# Designing a minibinder against CapF

The target is capsular polysaccharide assembling protein CapF C-terminal domain-containing protein.

Target sequence: METKNIWNDVQNPLELHTDNRGSIVDIFYKSNIEHVAVINSKPNTLRGNHYHKQSTQHMLMTKGSLEYWYKPANSNEAPQMILAKEGDMVSTFPNEIHALVIRGDGNQFVVFSEGVRGGSDYESDTFRVENIVPEDKMPA

Starting binder sequence: MTEPEIREELFERGLVVLREAARELAARQGPGVAHHAMDEAFDELNIRVRREFRALREAGLTSEADDRAVADELLRRFERDIRRILARR

A model of the two together, with the target as the first chain:
């Protein structure tokens, strides 16, 4: 798992430009993004509890927040959690179990995928696991 | 109740919830939804089934260990049964 804020953590070759009209920030440059989706979440939802063996996914928060729960696949480690807020992008790498908890008024995020994400290719690269979110942290 | 009886009761309740969720999903499935139907049904398992189990646990009828063991068994059988329901129209 890696996280960055797209406005604050800009590194070459990505650029941030600001003028009297506002700001433009690059998110990807010459990356193999093969699938892009927008996800709207209602309050008190759970997504994920799976991992992928080939794809990397980048989740950019555009509205609201989510709790990103994660641990290595085939590990006895306790899951970890970070809170992702608007402007934060969380990257999920192969062989990392992840689950998303959405609270409050819901959220919106954009998923940029490297590798398989659509059609039958997604299902063949999606390995579902038992819920990693602690029971006392599950949405109500 | 004995431990085997508790697990059987939880399993039967979980199957009812999953079948209802799968019927609702199948009723609104379109061509663009088919590829994500497994994710949606799986998320329903983790929310609706566990919510039902939590009610029994709060009433003192089950333990957290019982709830988890049954939920894990439902997950192991989940993909085959739900795929069959989603394939129907």
């Amino acid at each position: 798992m890696e996280t960055k804020n797209i406005w604050n953590d800009v590194q070459n070759p990505l650029e941030l430009h600001t003028d009297n009209r506002g700001s433009i920030v690059d998110i990807f440059y010459k990356s193999n993004i093969e699938h892009v989706a927008v996800i709207n979440s209602k309050p008190n939802t759970l997504r994920g509890n799976h991992y992928h063996k080939q794809s990397t996914q980048h989740m950019l928060m555009t509205k609201g927040s989510l709790e990103y729960w994660y641990k290595p696949a085939n590990s006895n480690e306790a899951p970890q959690m970070i809170l992702a807020k608007e402007g934060d992008m969380v990257s999920t790498f192969p062989n990392e179990i992840h689950a998303l908890v959405i609270r409050g008024d819901g959220n919106q995020f954009v998923v940029f995928s490297e590798g398989v994400r659509g059609g039958s290719d997604y299902e063949s690269d999606t390995f579902r696991v038992e819920n990693i979110v602690p029971e006392d942290k599950m949405p109500a | 109740m004995t431990e085997p009886e508790i697990r059987e009761e939880l399993f039967e309740r979980g199957l009812v919830v999953l079948r209802e969720a799968a019927r609702e999903l199948a009723a609104r499935q379109g061509p663009g939804v088919a590829h994500h139907a497994m994710d949606e049904a799986f998320d329903e398992l983790n929310i609706r089934v566990r919510r039902e189990f939590r009610a029994l646990r709060e009433a003192g009828l089950t333990s957290e260990a019982d709830d988890r063991a049954v939920a894990d068994e439902l997950l192991r059988r989940f993909e085959r049964d739900i795929r069959r329901i989603l394939a129907r129209r």

All structures and binding outcomes here are computed predictions, not measurements.

## Helices 2 and 3 against the target's charged loop

In the starting binder, Asp39 on helix 2 hydrogen-bonds to target Tyr122 and forms a salt bridge with target Arg128, while Asp72 on helix 3 lies against target Glu130. How does changing Asp39 to Glu and Asp72 to Asn affect recognition of the target?

Predicted recognition improves, and this design becomes the reference, the best so far, on which further replacements are made and judged. Glu39 keeps the salt bridge and trades Tyr122 for a hydrogen bond to target His50, while Asn72 hydrogen-bonds to Glu130. Longer reach and relief of charge repulsion may both help.

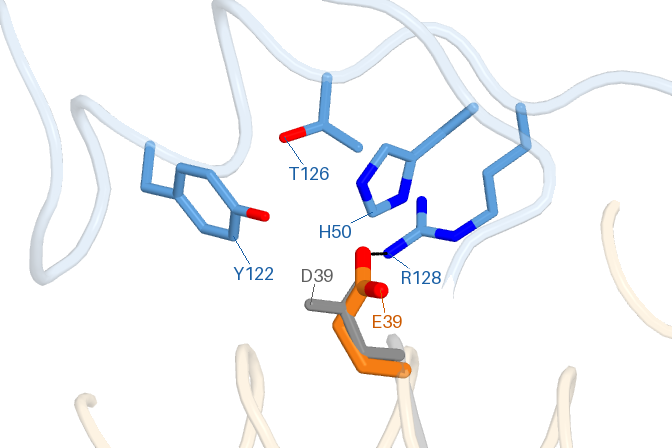
Asp39 to Glu, with the old side chain gray, the new one orange, and target His50, Tyr122, Thr126 and Arg128 blue. Only one of the repeated predictions is pictured each time, with dashes for its possible hydrogen bonds; the description keeps to bonds found in a majority of the models.

Binder Arg51 hydrogen-bonds to the backbone of target Ala140, and binder Glu79 pairs with target Arg128. What happens to predicted affinity on changing Arg51 to Tyr and Glu79 to Asp?

Predicted affinity falls sharply, and the binder cannot be placed reliably. Either contact may have been lost, but the two effects cannot be separated.

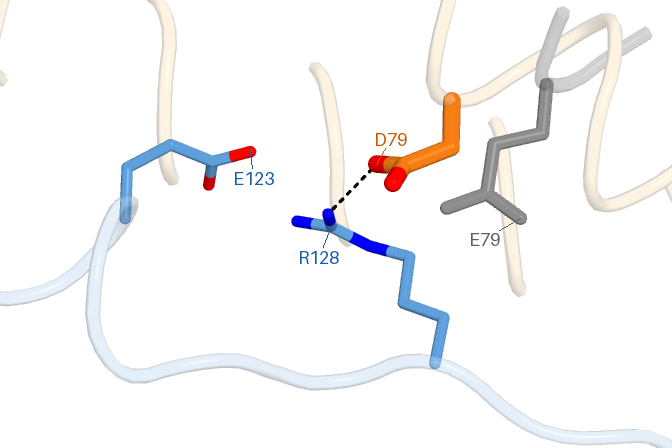
Glu79 to Asp, near target Glu123 and Arg128.

Binder Asn72 hydrogen-bonds to target Glu130. Does returning Asn72 to Asp reduce binding?

Yes, predicted binding drops greatly, leaving no dependable pose. The two side chains are nearly the same size, so the likely cause is the negative charge restored beside Glu130.

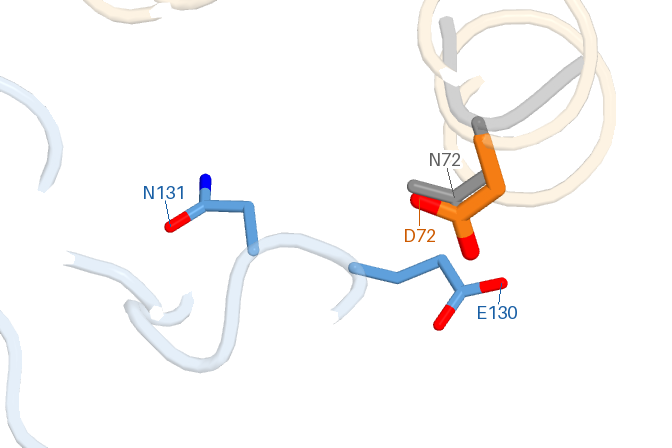
Asn72 to Asp, beside target Glu130 and Asn131.

Binder Glu39 links target His50 and Arg128. What is the expected outcome of returning Glu39 to Asp on its own?

Binding is likely much impaired relative to the reference, and the pose is uncertain. Aspartate keeps the charge but is one carbon shorter, which suggests that reach matters. Neither of the reference's two replacements can be undone without cost.

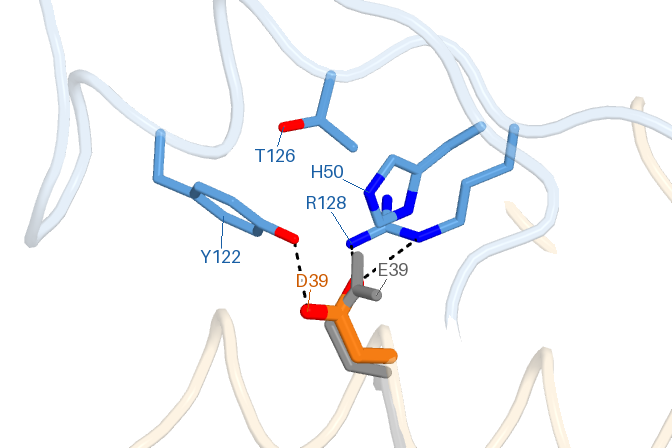
Glu39 to Asp, among target His50, Tyr122, Thr126 and Arg128.

Binder Met38 rests on target Arg128, the salt-bridge partner of binder Glu39. Does changing Met38 to Trp and Glu39 to Asp leave binding unchanged?

No, predicted binding goes down steeply, with no trustworthy placement. Asp39 alone already does such damage, so this says little about the bulky tryptophan.

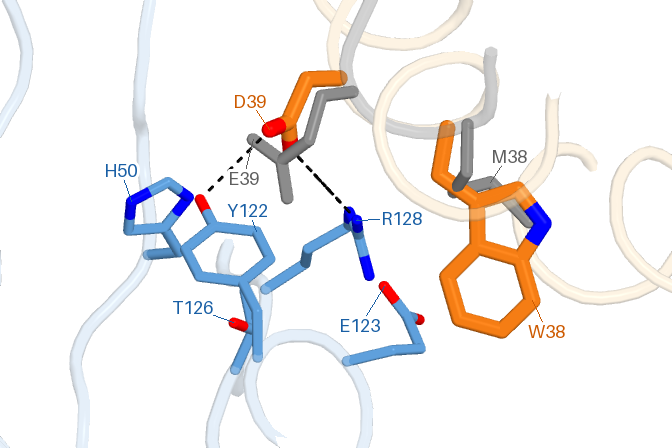
Met38 to Trp and Glu39 to Asp, with target His50, Tyr122, Glu123 and Arg128.

Binder His35 lies against target Tyr122 and hydrogen-bonds to target Glu123, one turn from where binder Glu39 meets target His50 and Arg128. Does changing His35 to Arg and Glu39 to Asp sacrifice binding strength?

Yes, predicted strength is sacrificed. Arg35 only grazes Tyr122, and Asp39 bonds to Tyr122 in place of His50. The loss is smaller than with Asp39 alone, perhaps thanks to new contacts such as binder Met38 with target Glu123, so Arg35 cannot be assigned the blame.

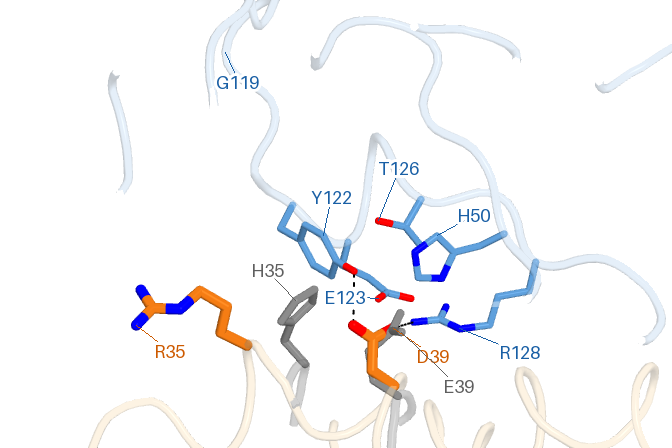
His35 to Arg and Glu39 to Asp, with target His50, Tyr122, Glu123 and Arg128.

## Around the target's Leu46 strand and C-terminal tail

Binder Phe42 sits against target Arg128, while binder Glu64 touches target Glu135 and lies near target Asp136. How does changing Phe42 to Ser and Glu64 to His affect recognition?

Predicted recognition suffers badly, and no clear pose emerges. Removing an acid from acidic surroundings seems harmless, so the lost aromatic ring is the likelier cause, though neither replacement is tested alone.

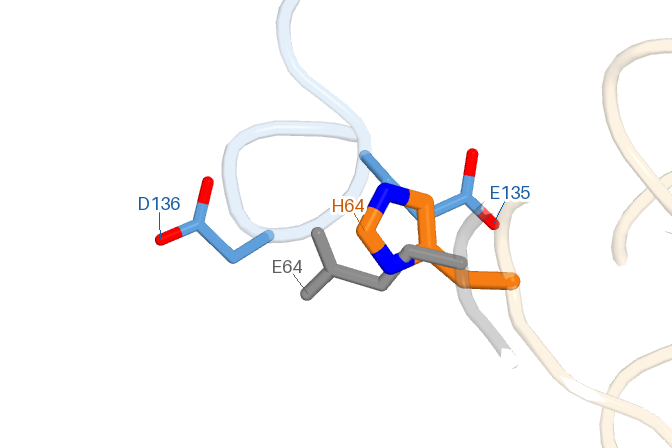
Glu64 to His, beside target Glu135 and Asp136.

Binder Asp43 nestles against target Leu46 and Arg47 and hydrogen-bonds to the backbone of target Gly48. How does predicted affinity respond to changing Asp43 to Glu?

It falls a long way, and the binder's position becomes uncertain. A backbone hydrogen bond demands close geometry, so the extra carbon that suits position 39 probably overshoots here.

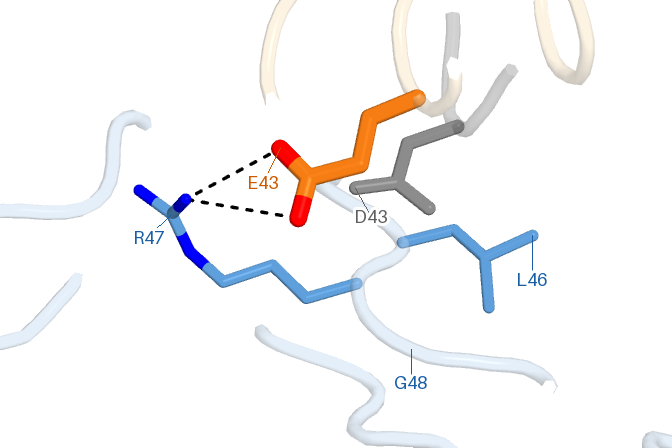
Asp43 to Glu, against target Leu46, Arg47 and Gly48.

Binder Asn46 touches target Leu46. Binder Arg68 pairs with target Glu135 and hydrogen-bonds to the target backbone at Asn131 and Val133. Does changing Asn46 to Tyr and Arg68 to Glu reduce binding?

Yes, modelled binding is severely reduced, without a reliable complex. Charge reversal beside Glu135 would turn attraction into repulsion, although crowding by the tyrosine could also contribute.

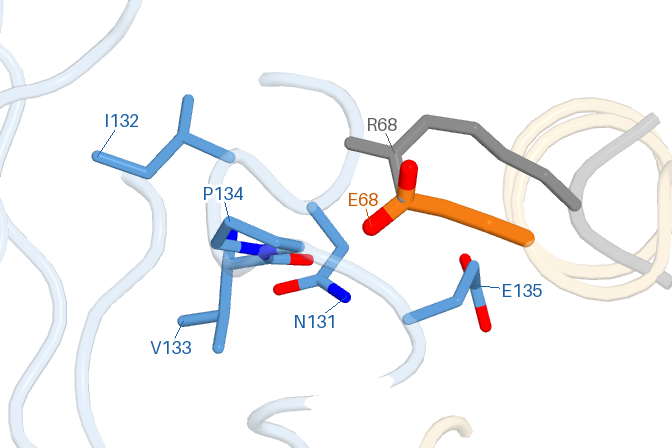
Arg68 to Glu, laid onto the earlier design's pose, with target residues Asn131 through Glu135.

Binder Arg51 bonds to the backbone of target Ala140, and binder Arg76 forms a salt bridge with target Glu130. What is expected from changing Arg51 to Lys and Arg76 to Leu?

Binding is likely far weaker than in the reference, and the pose is unresolved. Lysine keeps the charge but lacks arginine's broad hydrogen-bonding group, and leucine cannot form a salt bridge. Either could explain the loss.

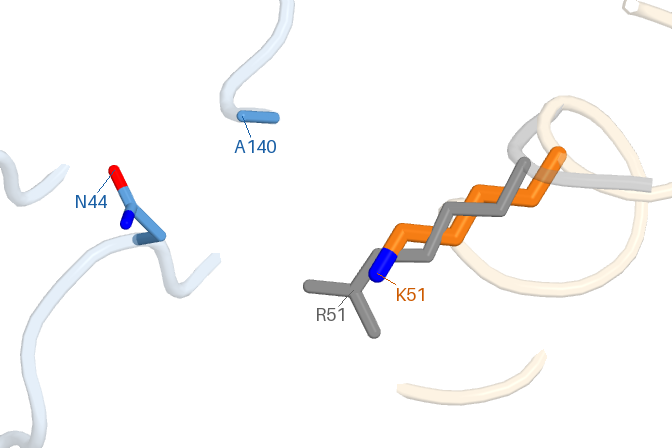
Arg51 to Lys, near target Asn44 and Ala140.

## The C-terminal end of helix 3

Binder Glu79 forms a salt bridge with target Arg128. Does changing Glu79 to Asn leave binding unchanged?

No, computed binding goes down markedly, with no convincing placement. Asparagine is shorter and neutral. The earlier design containing Asp79 also fares poorly, so length may matter as well as charge.

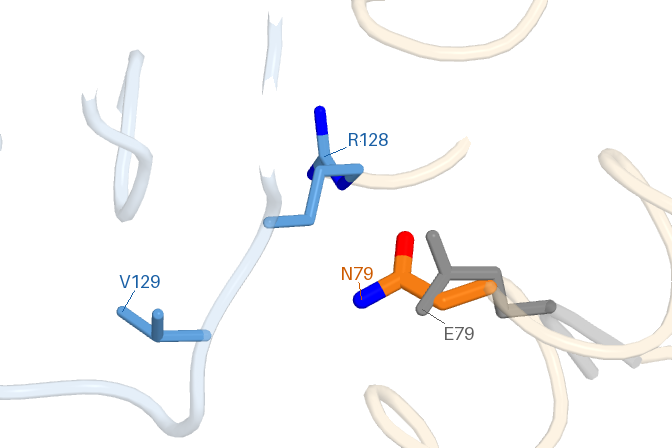
Glu79 to Asn, near target Arg128 and Val129.

Binder Arg76 pairs with target Glu130, while binder Arg83 pairs with target Glu123 but sits near the like charge of target Arg128. Does changing Arg76 to Leu and Arg83 to Gln sacrifice strength?

Yes, much predicted strength is lost, and the pose is in doubt. Giving up the salt bridges probably outweighs any relief of repulsion, though neither replacement is isolated.

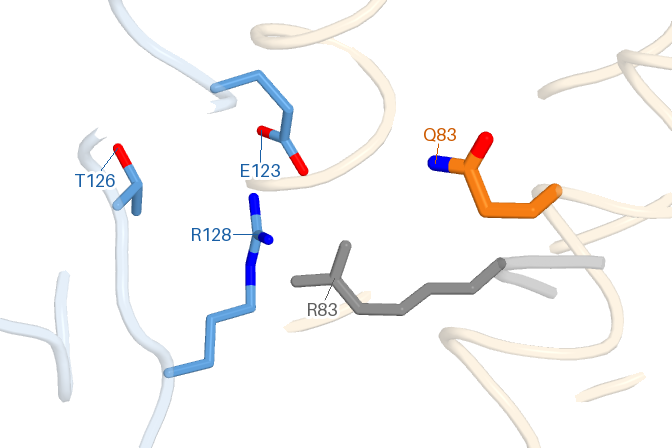
Arg83 to Gln, with target Glu123, Thr126 and Arg128.

## Along helix 2

Binder Gly32 has no lasting contact with the target, while binder Arg50 forms a salt bridge with target Glu135 and leans on target Met138. How does changing Gly32 to Glu and Arg50 to His affect recognition?

Predicted recognition improves greatly, and this design becomes the reference. Glu32 meets target Gly118, and binder His50 lies against Glu135 and Met138. The pose shifts and brings in helix 1: binder Arg7 and Phe11 reach target Glu130, and binder Leu18 reaches target Arg128. Some packing is lost, including that of binder Asn46 on target Leu46. The newly engaged helix plausibly explains the gain, but neither replacement can take sole credit.

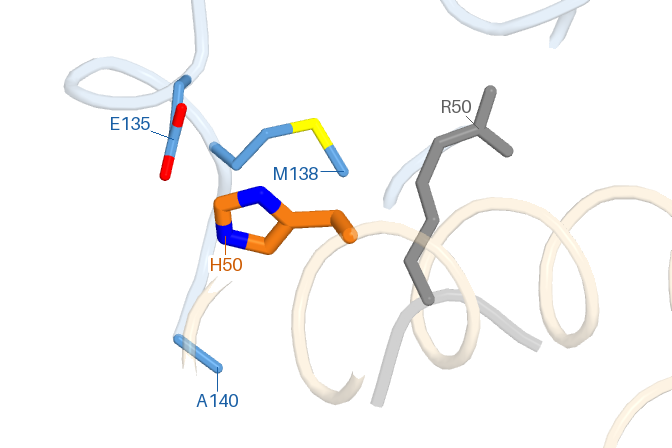
Arg50 to His, with the old binder laid onto the new pose, near target Glu135, Met138 and Ala140.

Binder Glu39 still links target His50 and Arg128, and binder Phe42 now covers target Arg128 and Val129. What happens to predicted affinity on changing Glu39 to Asp and Phe42 to His?

Predicted affinity falls steeply. Asp39 trades target His50 for Tyr122, and His42 hydrogen-bonds to the backbone of Val129. The pose shifts and binder Arg7, Phe11 and Leu18 lose their contacts, which probably costs more than the new bonds return.

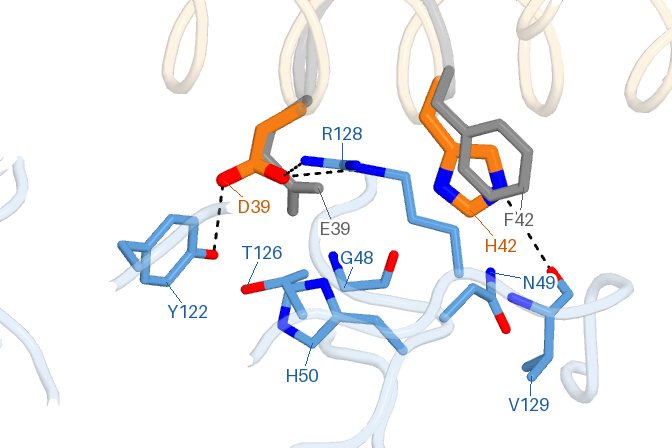
Glu39 to Asp and Phe42 to His, with target Asn49, His50, Tyr122, Arg128 and Val129.

Binder Asn46 now hydrogen-bonds to the backbone of target Asn131, two turns from where binder Glu39 holds target His50 and Arg128. Does changing Glu39 to Asp and Asn46 to Gln reduce binding?

Yes, predicted binding is greatly reduced. Gln46 finds target Leu46, Gly48 and Asn49, but Asp39 again switches to target Tyr122, and the same helix 1 contacts vanish as the pose shifts. The repetition points to the shared Asp39.

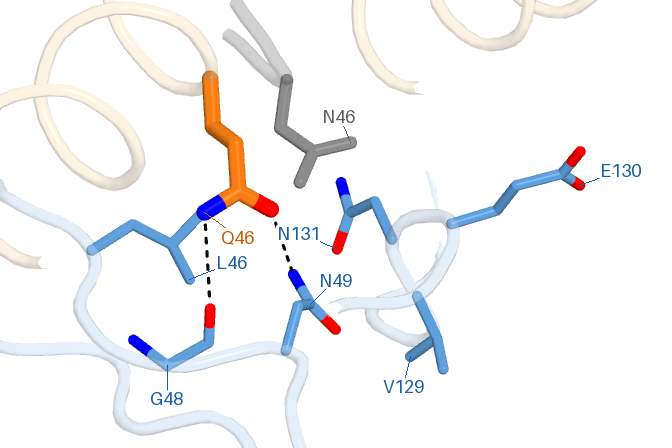
Asn46 to Gln, among target Leu46, Gly48, Asn49 and Asn131.

Binder Pro31 touches target Gly119 and Ser120. Binder His35 rests on target Tyr122 and Thr126 and hydrogen-bonds to target Glu123. What is the expected outcome of changing Pro31 to Ala and His35 to Met?

Binding is likely impaired relative to the reference. Ala31 preserves proline's contacts, but Met35 keeps only Tyr122. Binder Glu39 also turns to Tyr122, leaving target His50 and Arg128. His35 may therefore help organize this polar patch, although an effect of losing the rigid proline is not excluded.

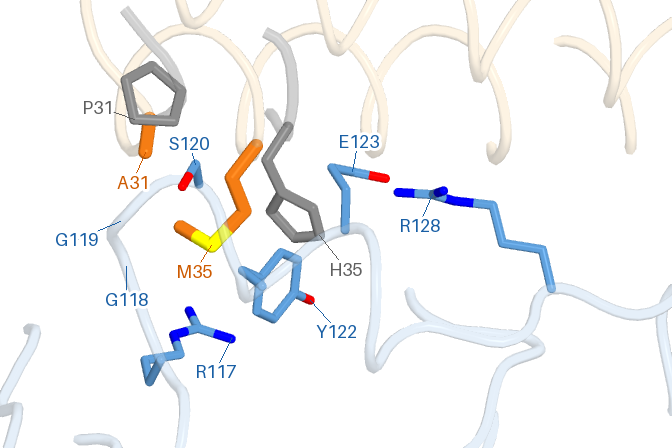
Pro31 to Ala and His35 to Met, with target Gly119, Ser120, Tyr122 and Glu123.

## Helix 1 and its surroundings

Binder Glu8 makes no persistent contact with the target. Does changing Glu8 to Arg leave binding unchanged?

No, predicted binding goes up, and this design becomes the reference. Arg8 takes over the salt bridge to target Glu130 from binder Arg7, and binder Phe11 gains contact with target Val129. Swapping a negative charge for a positive one near Glu130 is the likely benefit.

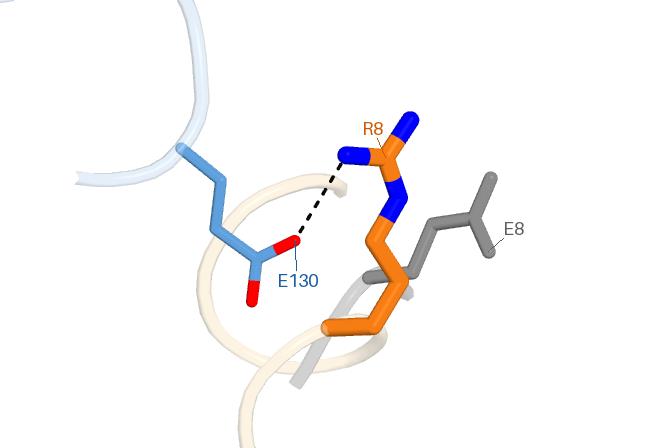
Glu8 to Arg, beside target Glu130.

Binder Arg7 now pairs with target Glu135. Does changing Arg7 to Gln sacrifice binding strength?

Yes, predicted strength declines. Gln7 merely brushes target Glu130, and binder His50 loses its hydrogen bond to Glu135. The neighboring arginines appear to do separate jobs, each serving a different target acid.

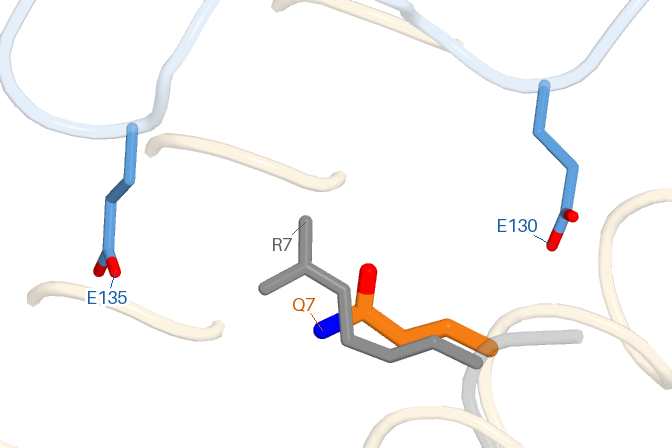
Arg7 to Gln, with target Glu130 and Glu135.

Binder Phe11 lies across target Arg128, Val129 and Glu130, while binder Met38 only skims Arg128. How does changing Phe11 to Leu and Met38 to Gln affect recognition?

Predicted recognition suffers heavily. The binder adopts a different pose in which neither new residue keeps hold of the target. Loss of the broad aromatic surface is the likelier cause, though Met38 could also matter to the binder's own packing.

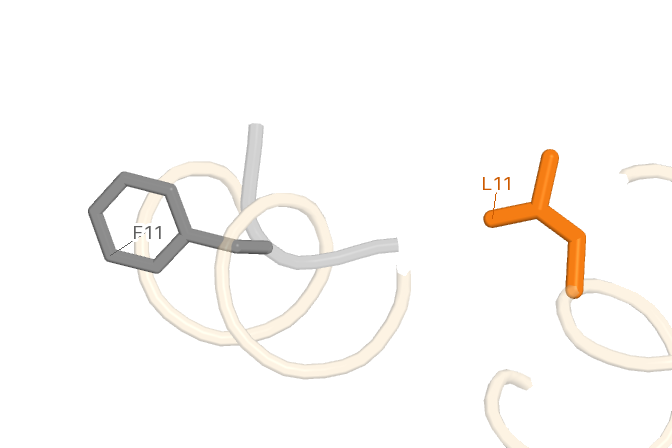
Phe11 to Leu, with the old binder laid onto the new pose and no target residue close enough to draw.

## The whole interface

The best design overall carries Glu8 to Arg, Gly32 to Glu, Asp39 to Glu, Arg50 to His and Asp72 to Asn. It is predicted to bind far better than the start, and its interface is modelled with confidence.

Final binder sequence: MTEPEIRRELFERGLVVLREAARELAARQGPEVAHHAMEEAFDELNIRVHREFRALREAGLTSEADDRAVANELLRRFERDIRRILARR

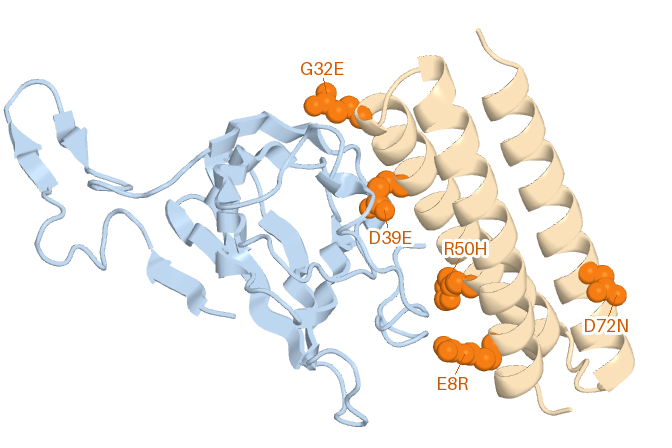
The final complex, with the target pale blue, the binder pale orange and the side chains that differ from the start as orange spheres.

The predictions favor a binder that complements the target's charged loop residues Arg128, Glu130 and Glu135. Single replacements support arginines at binder positions 7 and 8 facing the two acids, and a long acid at 39 spanning target His50 and Arg128. They also support a short acid at 43 against the target's Leu46 strand.

Paired replacements suggest, less firmly, phenylalanines at binder positions 11 and 42 around target Arg128, histidine at 35 beside target Tyr122 and Glu123, and arginine at 51 for the backbone of target Ala140. Binder Glu32 and His50 are favored as a pair.

Before the pose shifts toward helix 1, the predictions also favor neutral Asn72 and acidic Glu79 on the binder's helix 3, and possibly its arginines at 68, 76 and 83. These residues are retained, although they are not among the final interface contacts.

The predictions argue against placing an acid near target Glu130, shortening binder Glu39, lengthening binder Asp43, neutralizing salt-bridge partners and, more tentatively, shrinking the aromatic side chains. At this site, a favored side chain needs suitable reach as well as suitable charge.